Substitutions in a nanobody directed at a ClpS domain protein

The target is an adaptor protein ClpS core domain-containing protein.

Target sequence: MTVKVANKVETSSTVFQPKKYNVVFHNDNKTTMEFVMQLLVYIYDYDASSAYNTMMEVHERGAKIVGSYTKEIAESKQSKSVQLAINNGYPDFKVTVEES

Starting nanobody, numbered sequentially along the chain: ELQLVESGGGLVQAGGSLTVSCAASGRSISDVNNAWSRQAPGKERELVAGITLLGLIHYADTVKGRFTISRDNAKNTLYLQMNSLKPEDTAMYYCAAVYFIIGFSYDEADYWGQGTQVTVSG

The predicted pose of the binder on its target:
């Protein structure tokens, strides 16, 4: 599975706009839809409907930005997502942090 | 924060029926995996029934065919309909909510209710 180019939106201002980083989920054939929804609800505060729609987009499009945060928060959420995936038997599930 | 309050317990004759309810507040019941567990005096808590985020349902073998788990999103309420009750079904019944489950394991639920007592007399 290849990483798709993340959509970059930069509301450029010289001051007071903290740089944002996109957390990106990548599709793979082994990670279940239910597991992806559980991550979205637990770590990214999705409701069930939004989690289902986003999970379907990851499946259908190969990758999806699931949230945009400051660098530290994005990296923390990515790390927790990967750790939970490994611990639940999905060591190949890929989550990246990409400058937006 | 999610809060869970059970109700509907009581005394019922063997062979009878009873529905217990679990009212949730703070978050939609459908945003988490849900379960009913029970604990009889002197016994360990055991899973009775669960329903996942995707709506996949599981029952313990001891209640399969007699109990039905369901939820009503408009009322933010989880239900357990219990038919053909036996004295062995006597227990405190607990509602549980869990962000992560594997294989319907609810032993370390994130939220538990206070419980509602069901007593089945023979």
């Amino acid at each position: 599975m290849t990483v798709k180019v993340a959509n970059k939106v930069e509301t450029s201002s010289t001051v007071f706009q903290p740089k944002k980083y996109n957390v990106v989920f990548h599709n793979d054939n082994k990670t279940t839809m239910e597991f992806v929804m559980q991550l979205l609800v637990y770590i990214y505060d999705y409701d069930a409907s939004s989690a289902y729609n986003t999970m379907m987009e990851v499946h259908e499009r190969g990758a999806k930005i699931v949230g945009s945060y400051t660098k530290e928060i994005a990296e923390s959420k990515q790390s927790k997502s990967v750790q939970l995936a490994i611990n639940n038997g999905y060591p190949d599930f890929k989550v990246t942090v990409e400058e937006s | 924060e999610l809060q869970l309050v059970e109700s509907g317990g009581g005394l019922v004759q063997a062979g009878g029926s009873l529905t217990v309810s679990c009212a949730a507040s703070g978050r939609s019941i459908s945003d988490v995996n849900n379960a009913w567990s029970r604990q009889a005096p002197g016994k360990e808590r055991e899973l009775v029934a669960g329903i996942t985020l995707l709506g996949l349902i599981h029952y313990a073998d001891t209640v399969k065919g007699r109990f039905t788990i369901s939820r009503d999103n408009a009322k933010n309420t989880l239900y357990l309909q219990m038919n053909s009750l036996k004295p062995e079904d006597t227990a405190m019944y607990y509602c549980a909510a869990v962000y992560f489950i594997i294989g319907f394991s609810y032993d370390e639920a994130d939220y538990w209710g206070q419980g509602t007592q069901v007593t089945v007399s023979g």

All structures and binding effects described here are computed predictions, and none has been measured.

The first mutant changes binder Phe100 to Ile, in CDR3, where the ring lies against target Phe35, Gln38, Leu39, Tyr42 and Leu84. Predicted affinity is higher, and this becomes the parent sequence on which further substitutions are made. Ile keeps Phe35, Gln38 and Tyr42. Elsewhere, the backbone of binder Leu54 gains a hydrogen bond to target Glu34, while binder Asn33 loses one to target Gln38. A smaller hydrophobic group may let the loops settle differently.

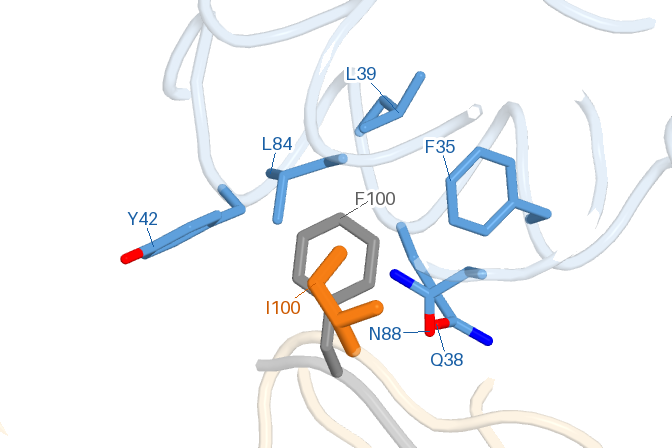
Binder Phe100 to Ile near target Phe35, Gln38 and Tyr42, with the old side chain gray, the new one orange and target residues blue. Here and below, any dashes link polar atoms that lie close in one sampled model; the text counts only contacts that most of the models share.

The next mutant combines binder Asp31 to Arg with Ile101 to His. Asp31, in CDR1, rests on target Asp47 and hydrogen-bonds to the Ala48 backbone; the Ile101 backbone bonds to target Gln38. Predicted affinity is much lower. His keeps the backbone bond, while Arg shifts to target Val41, Asp45 and Tyr46. Binder Arg27, Leu53 and Leu54 all lose interactions, suggesting that the new salt bridge with Asp45 does not repay the disturbance.

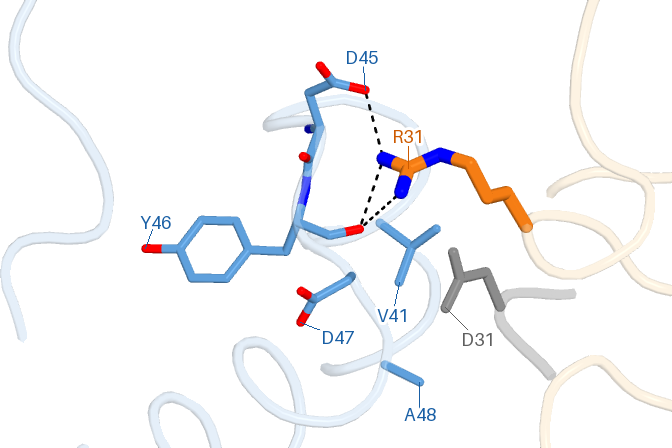
Binder Asp31 to Arg near target Val41, Asp45, Tyr46 and Asp47.

Binder Asp31 to Gln is paired with Ile100 to Asn, altering both the contact with target Asp47 and Ala48 and the packing against Phe35, Gln38 and Tyr42. The pair is computed to be strongly unfavorable, and no reliable binding orientation emerges. A polar amide may suit the aromatic patch poorly, though either substitution could be responsible.

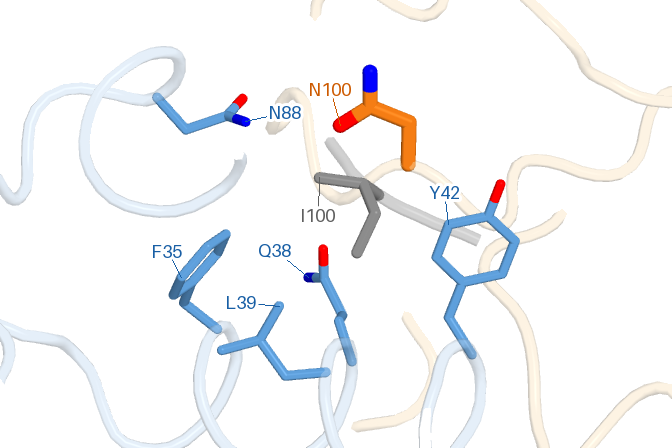
Binder Ile100 to Asn, laid onto the parent's pose, near target Phe35, Gln38 and Tyr42.

Within CDR1, Ser30 to Tyr accompanies Asp31 to Val. Ser30 only grazes target Ala48, whose backbone bonds to binder Asp31. Predicted affinity is lower. Tyr still just brushes Ala48, and Val lies against target Val41 and Asp47. Its side chain cannot accept a hydrogen bond, which may account for the loss.

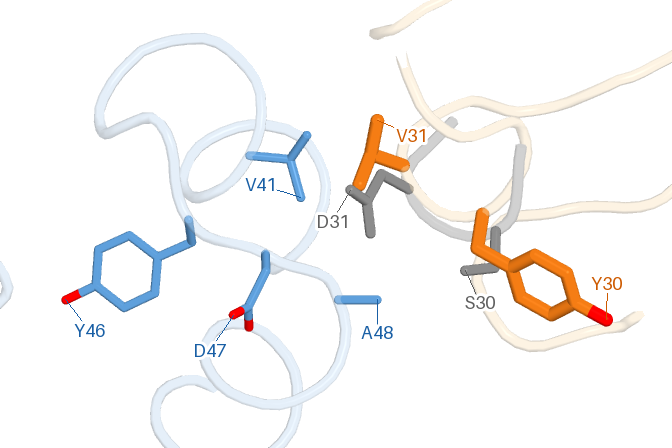
Binder Asp31 to Val and Ser30 to Tyr near target Val41, Asp47 and Ala48.

Another mutant changes binder Asn33 to Phe and Ile102 to Pro. Asn33 lightly touches target Gln38, and Ile102 meets target Asn88 and Tyr90. Predicted affinity falls sharply. The complex is too uncertain for contacts to be assigned; the ring might crowd the interface, or proline might distort CDR3.

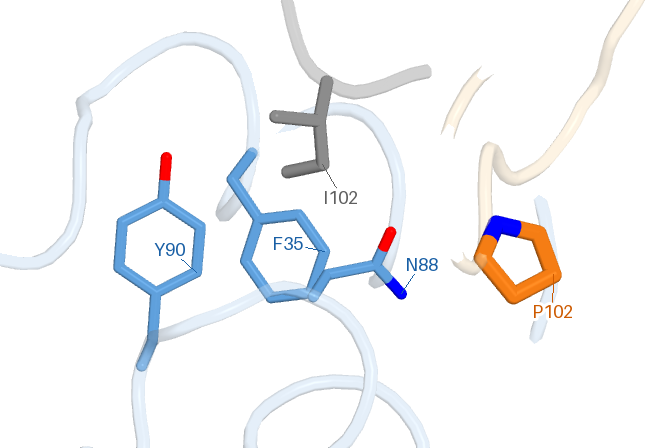
Binder Ile102 to Pro, laid onto the parent's pose, near target Phe35, Asn88 and Tyr90.

Binder Leu54 to Met comes with Val98 to Ala. Leu54, in CDR2, sits against target Glu34, Met37 and Tyr52, whereas Val98 has no consistent target contact. The combination is computed to be favorable, and both substitutions enter the parent sequence. Met54 trades target Tyr52 for Met33, keeping Met37 and the backbone bond to Glu34. Its flexible chain may fit well beside these methionines, but an indirect effect of Ala98, also without a steady contact, remains possible.

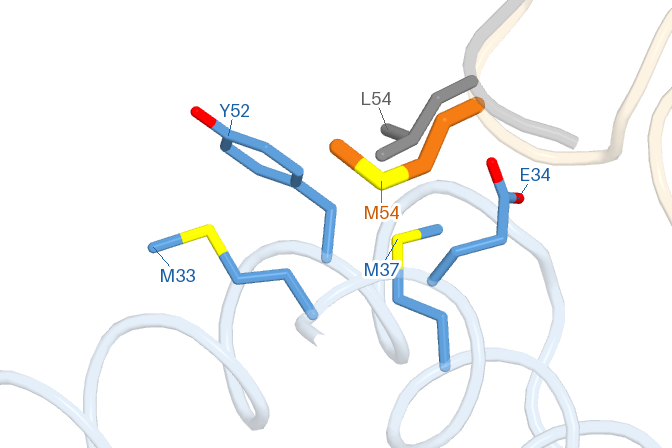
Binder Leu54 to Met near target Met33, Glu34, Met37 and Tyr52.

Binder Ile100 to Val shortens a side chain that, in this parent, contacts target Gln38 and Tyr42. The mutant has lower predicted affinity. Val retains only Tyr42, so the extra carbon of Ile probably provides useful reach across the helix.

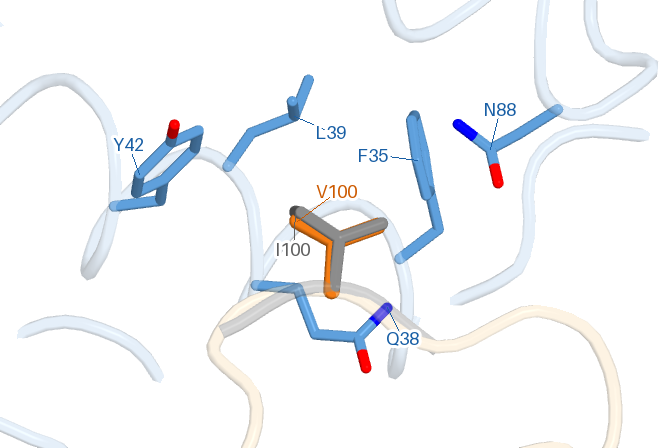
Binder Ile100 to Val near target Phe35, Gln38 and Tyr42.

Binder Leu53 to Trp is joined by Ile102 to Asn. Leu53 covers target Met37, Gln38 and Val41 and bonds through its backbone to Glu34; Ile102 leans on target Asn88. Predicted affinity is far lower, and the nanobody cannot be placed with confidence. The indole may be too bulky against the helix, although the polar Asn could also contribute.

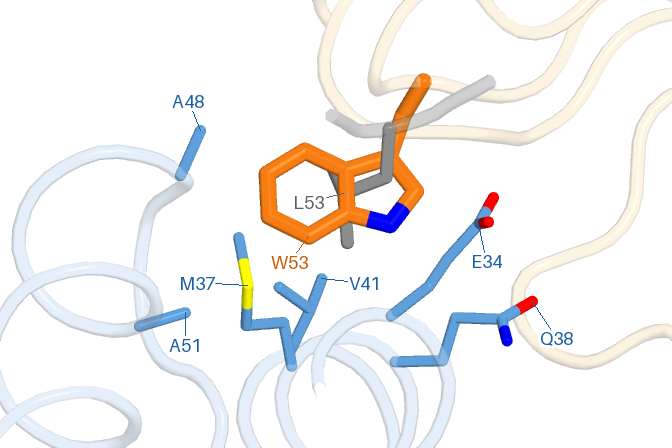
Binder Leu53 to Trp near target Glu34, Met37, Gln38 and Val41.

The next substitutions are binder Asn33 to Leu and Tyr99 to Leu. Asn33 skims target Glu34 and Gln38, while Tyr99, in CDR3, lies across target Val41 and Tyr42. Together they are computed to be highly unfavorable. Leu33 settles against Gln38, but Leu99 loses Val41, and binder Arg27 loses its salt bridge to target Asp45 and its bond to the Tyr46 backbone. These losses plausibly outweigh the added packing.

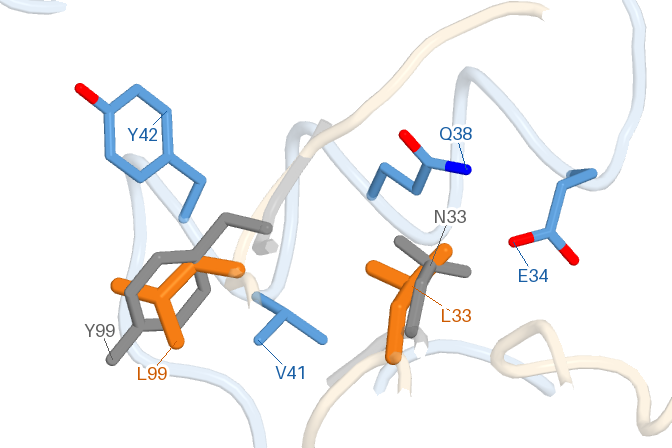
Binder Tyr99 to Leu and Asn33 to Leu near target Gln38, Val41 and Tyr42.

Binder Val32 to Ile is combined with Ile102 to Val. Val32 makes no persistent contact, and Ile102 touches target Asn88. Predicted affinity is higher, and the parent sequence takes both. Val102 keeps Asn88, Ile32 finds no steady partner, and binder Arg27 loses its bond to target Tyr46. The contacts do not explain the gain.

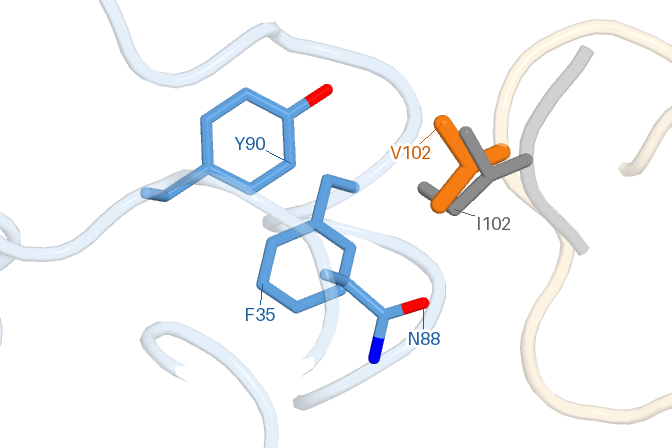
Binder Ile102 to Val near target Phe35, Asn88 and Tyr90.

Binder Asn33 to Pro and Phe104 to Gly replace, respectively, a residue that grazes target Glu34 and Gln38 and one with no stable target contact. A large drop in predicted affinity follows. Pro33 presses against Gln38 and Gly104 stays unengaged, but binder Ile100 loses target Phe35. Proline restricts a backbone and glycine loosens it, so either could reshape the loops.

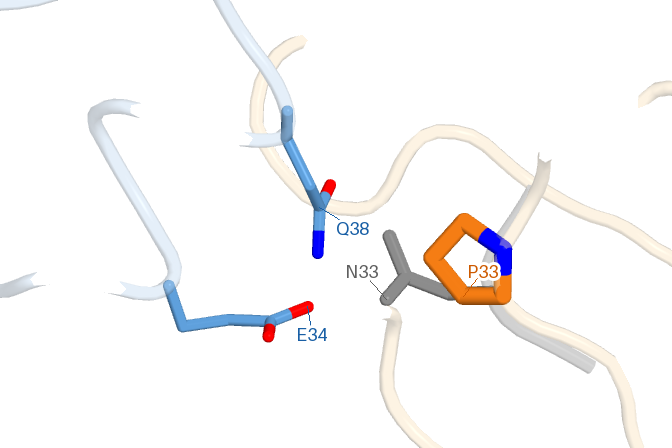
Binder Asn33 to Pro near target Glu34 and Gln38.

Binder Leu53 to Trp now appears with Ile101 to Val. Leu53 contacts target Glu34, Met37, Gln38 and Val41, and the Ile101 backbone bonds to target Gln38. This mutant is computed to be very unfavorable. Once more no dependable pose is found, consistent with crowding by Trp.

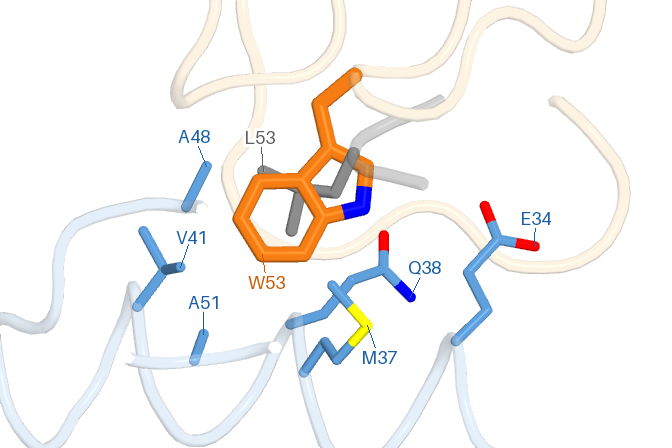
Binder Leu53 to Trp near target Met37, Gln38, Val41 and Ala48.

Binder Ile101 to Val is then made alone, at the residue whose backbone engages target Gln38. Predicted affinity is essentially unchanged, and the parent sequence keeps Ile. The hydrogen bond persists, as suits a main-chain interaction, and binder Asn33 gains packing against Gln38. This points to Trp53 as the likely cause of the preceding loss.

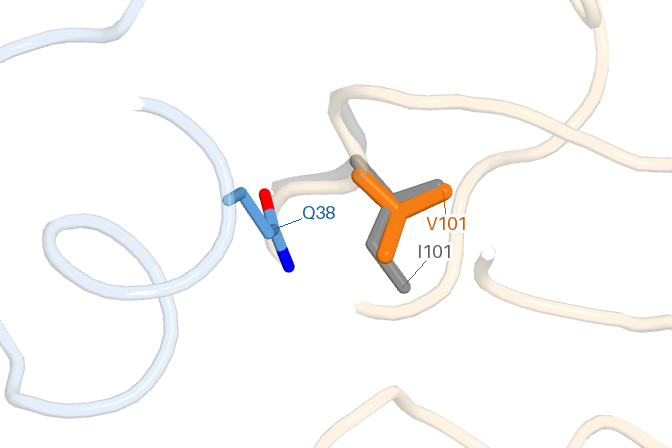
Binder Ile101 to Val near target Gln38.

Binder Tyr99 to Val puts a short, branched side chain in place of the ring spanning target Val41 and Tyr42. Predicted affinity is much lower. Val reaches only Tyr42, and a new hydrogen bond from binder Asn33 to target Gln38 apparently cannot make up for the lost packing.

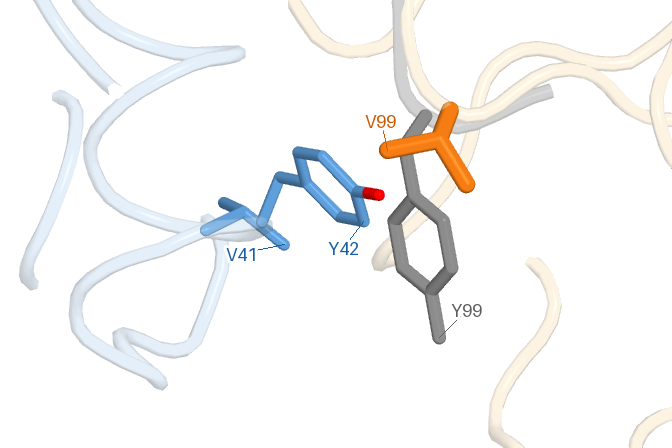
Binder Tyr99 to Val near target Val41 and Tyr42.

Binder Tyr99 to Ala leaves a methyl group where the ring meets target Val41 and Tyr42. The substitution is computed to be unfavorable, though less so than Val. Ala likewise keeps only Tyr42, supporting the idea that the ring matters because it spans both residues. The contacts do not show why Ala costs less.

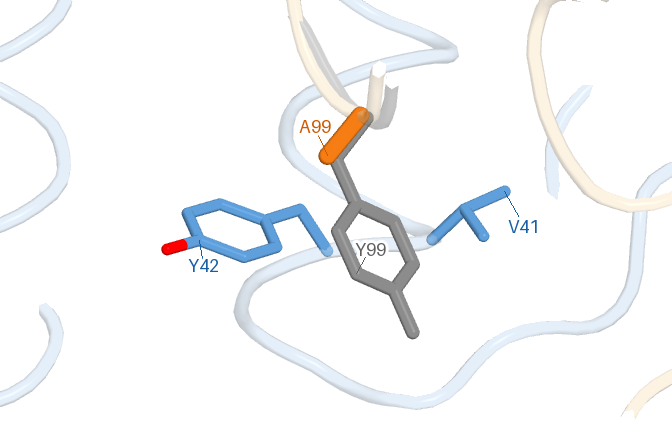
Binder Tyr99 to Ala near target Val41 and Tyr42.

Binder Tyr99 to Leu is paired with Val102 to Leu; the former contacts target Val41 and Tyr42, the latter target Asn88. Predicted affinity is far lower. Leu99 again misses Val41, Leu102 only brushes target Asn88 and Tyr90, and binder Ile100 loses target Phe35. Although binder Asn33 gains a hydrogen bond to target Gln38, CDR3 seems to fit more loosely.

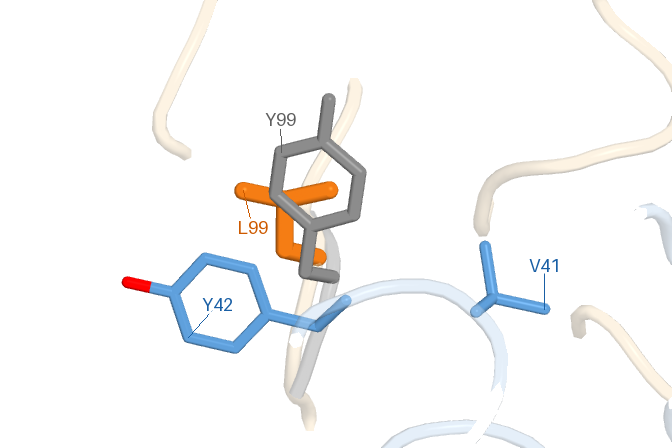
Binder Tyr99 to Leu near target Val41 and Tyr42.

The best design carries Val32 to Ile, Leu54 to Met, Val98 to Ala, Phe100 to Ile and Ile102 to Val. Its predicted affinity is much higher than that of the starting nanobody, and its interface is modelled with confidence.

Final sequence: ELQLVESGGGLVQAGGSLTVSCAASGRSISDINNAWSRQAPGKERELVAGITLMGLIHYADTVKGRFTISRDNAKNTLYLQMNSLKPEDTAMYYCAAAYIIVGFSYDEADYWGQGTQVTVSG

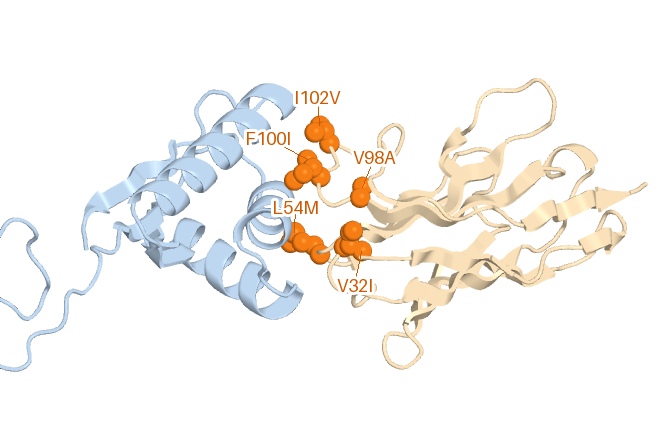
The final complex, with the target pale blue, the binder pale orange and side chains that differ from the start as orange spheres.

The predictions favor a binder that covers the target helix from Met33 to Tyr42 with closely sized, largely hydrophobic side chains. In CDR2, these are Leu53 against target Met37, Gln38 and Val41, and Met54 beside target Met33 and Met37. In CDR3, they are the Tyr99 ring across target Val41 and Tyr42, and Ile100, preferred over both Phe and Val, against target Phe35, Gln38 and Tyr42. A compact Val102 rests on target Asn88, though it and Met54 each arrive with a second substitution, so their individual worth is uncertain.

The favored design also keeps hydrogen bonds from Thr52 and the backbones of Leu53 and Met54 to target Glu34, from the backbone at position 101, where Ile and Val serve about equally, to target Gln38, and from Asp31 to the backbone of target Ala48. The predictions argue against aliphatic replacements for binder Tyr99 and against Trp at 53. On the weaker evidence of paired substitutions, they also discourage replacing binder Asp31 or Asn33, or introducing Asn at 100, Asn, Pro or Leu at 102, or Gly at 104.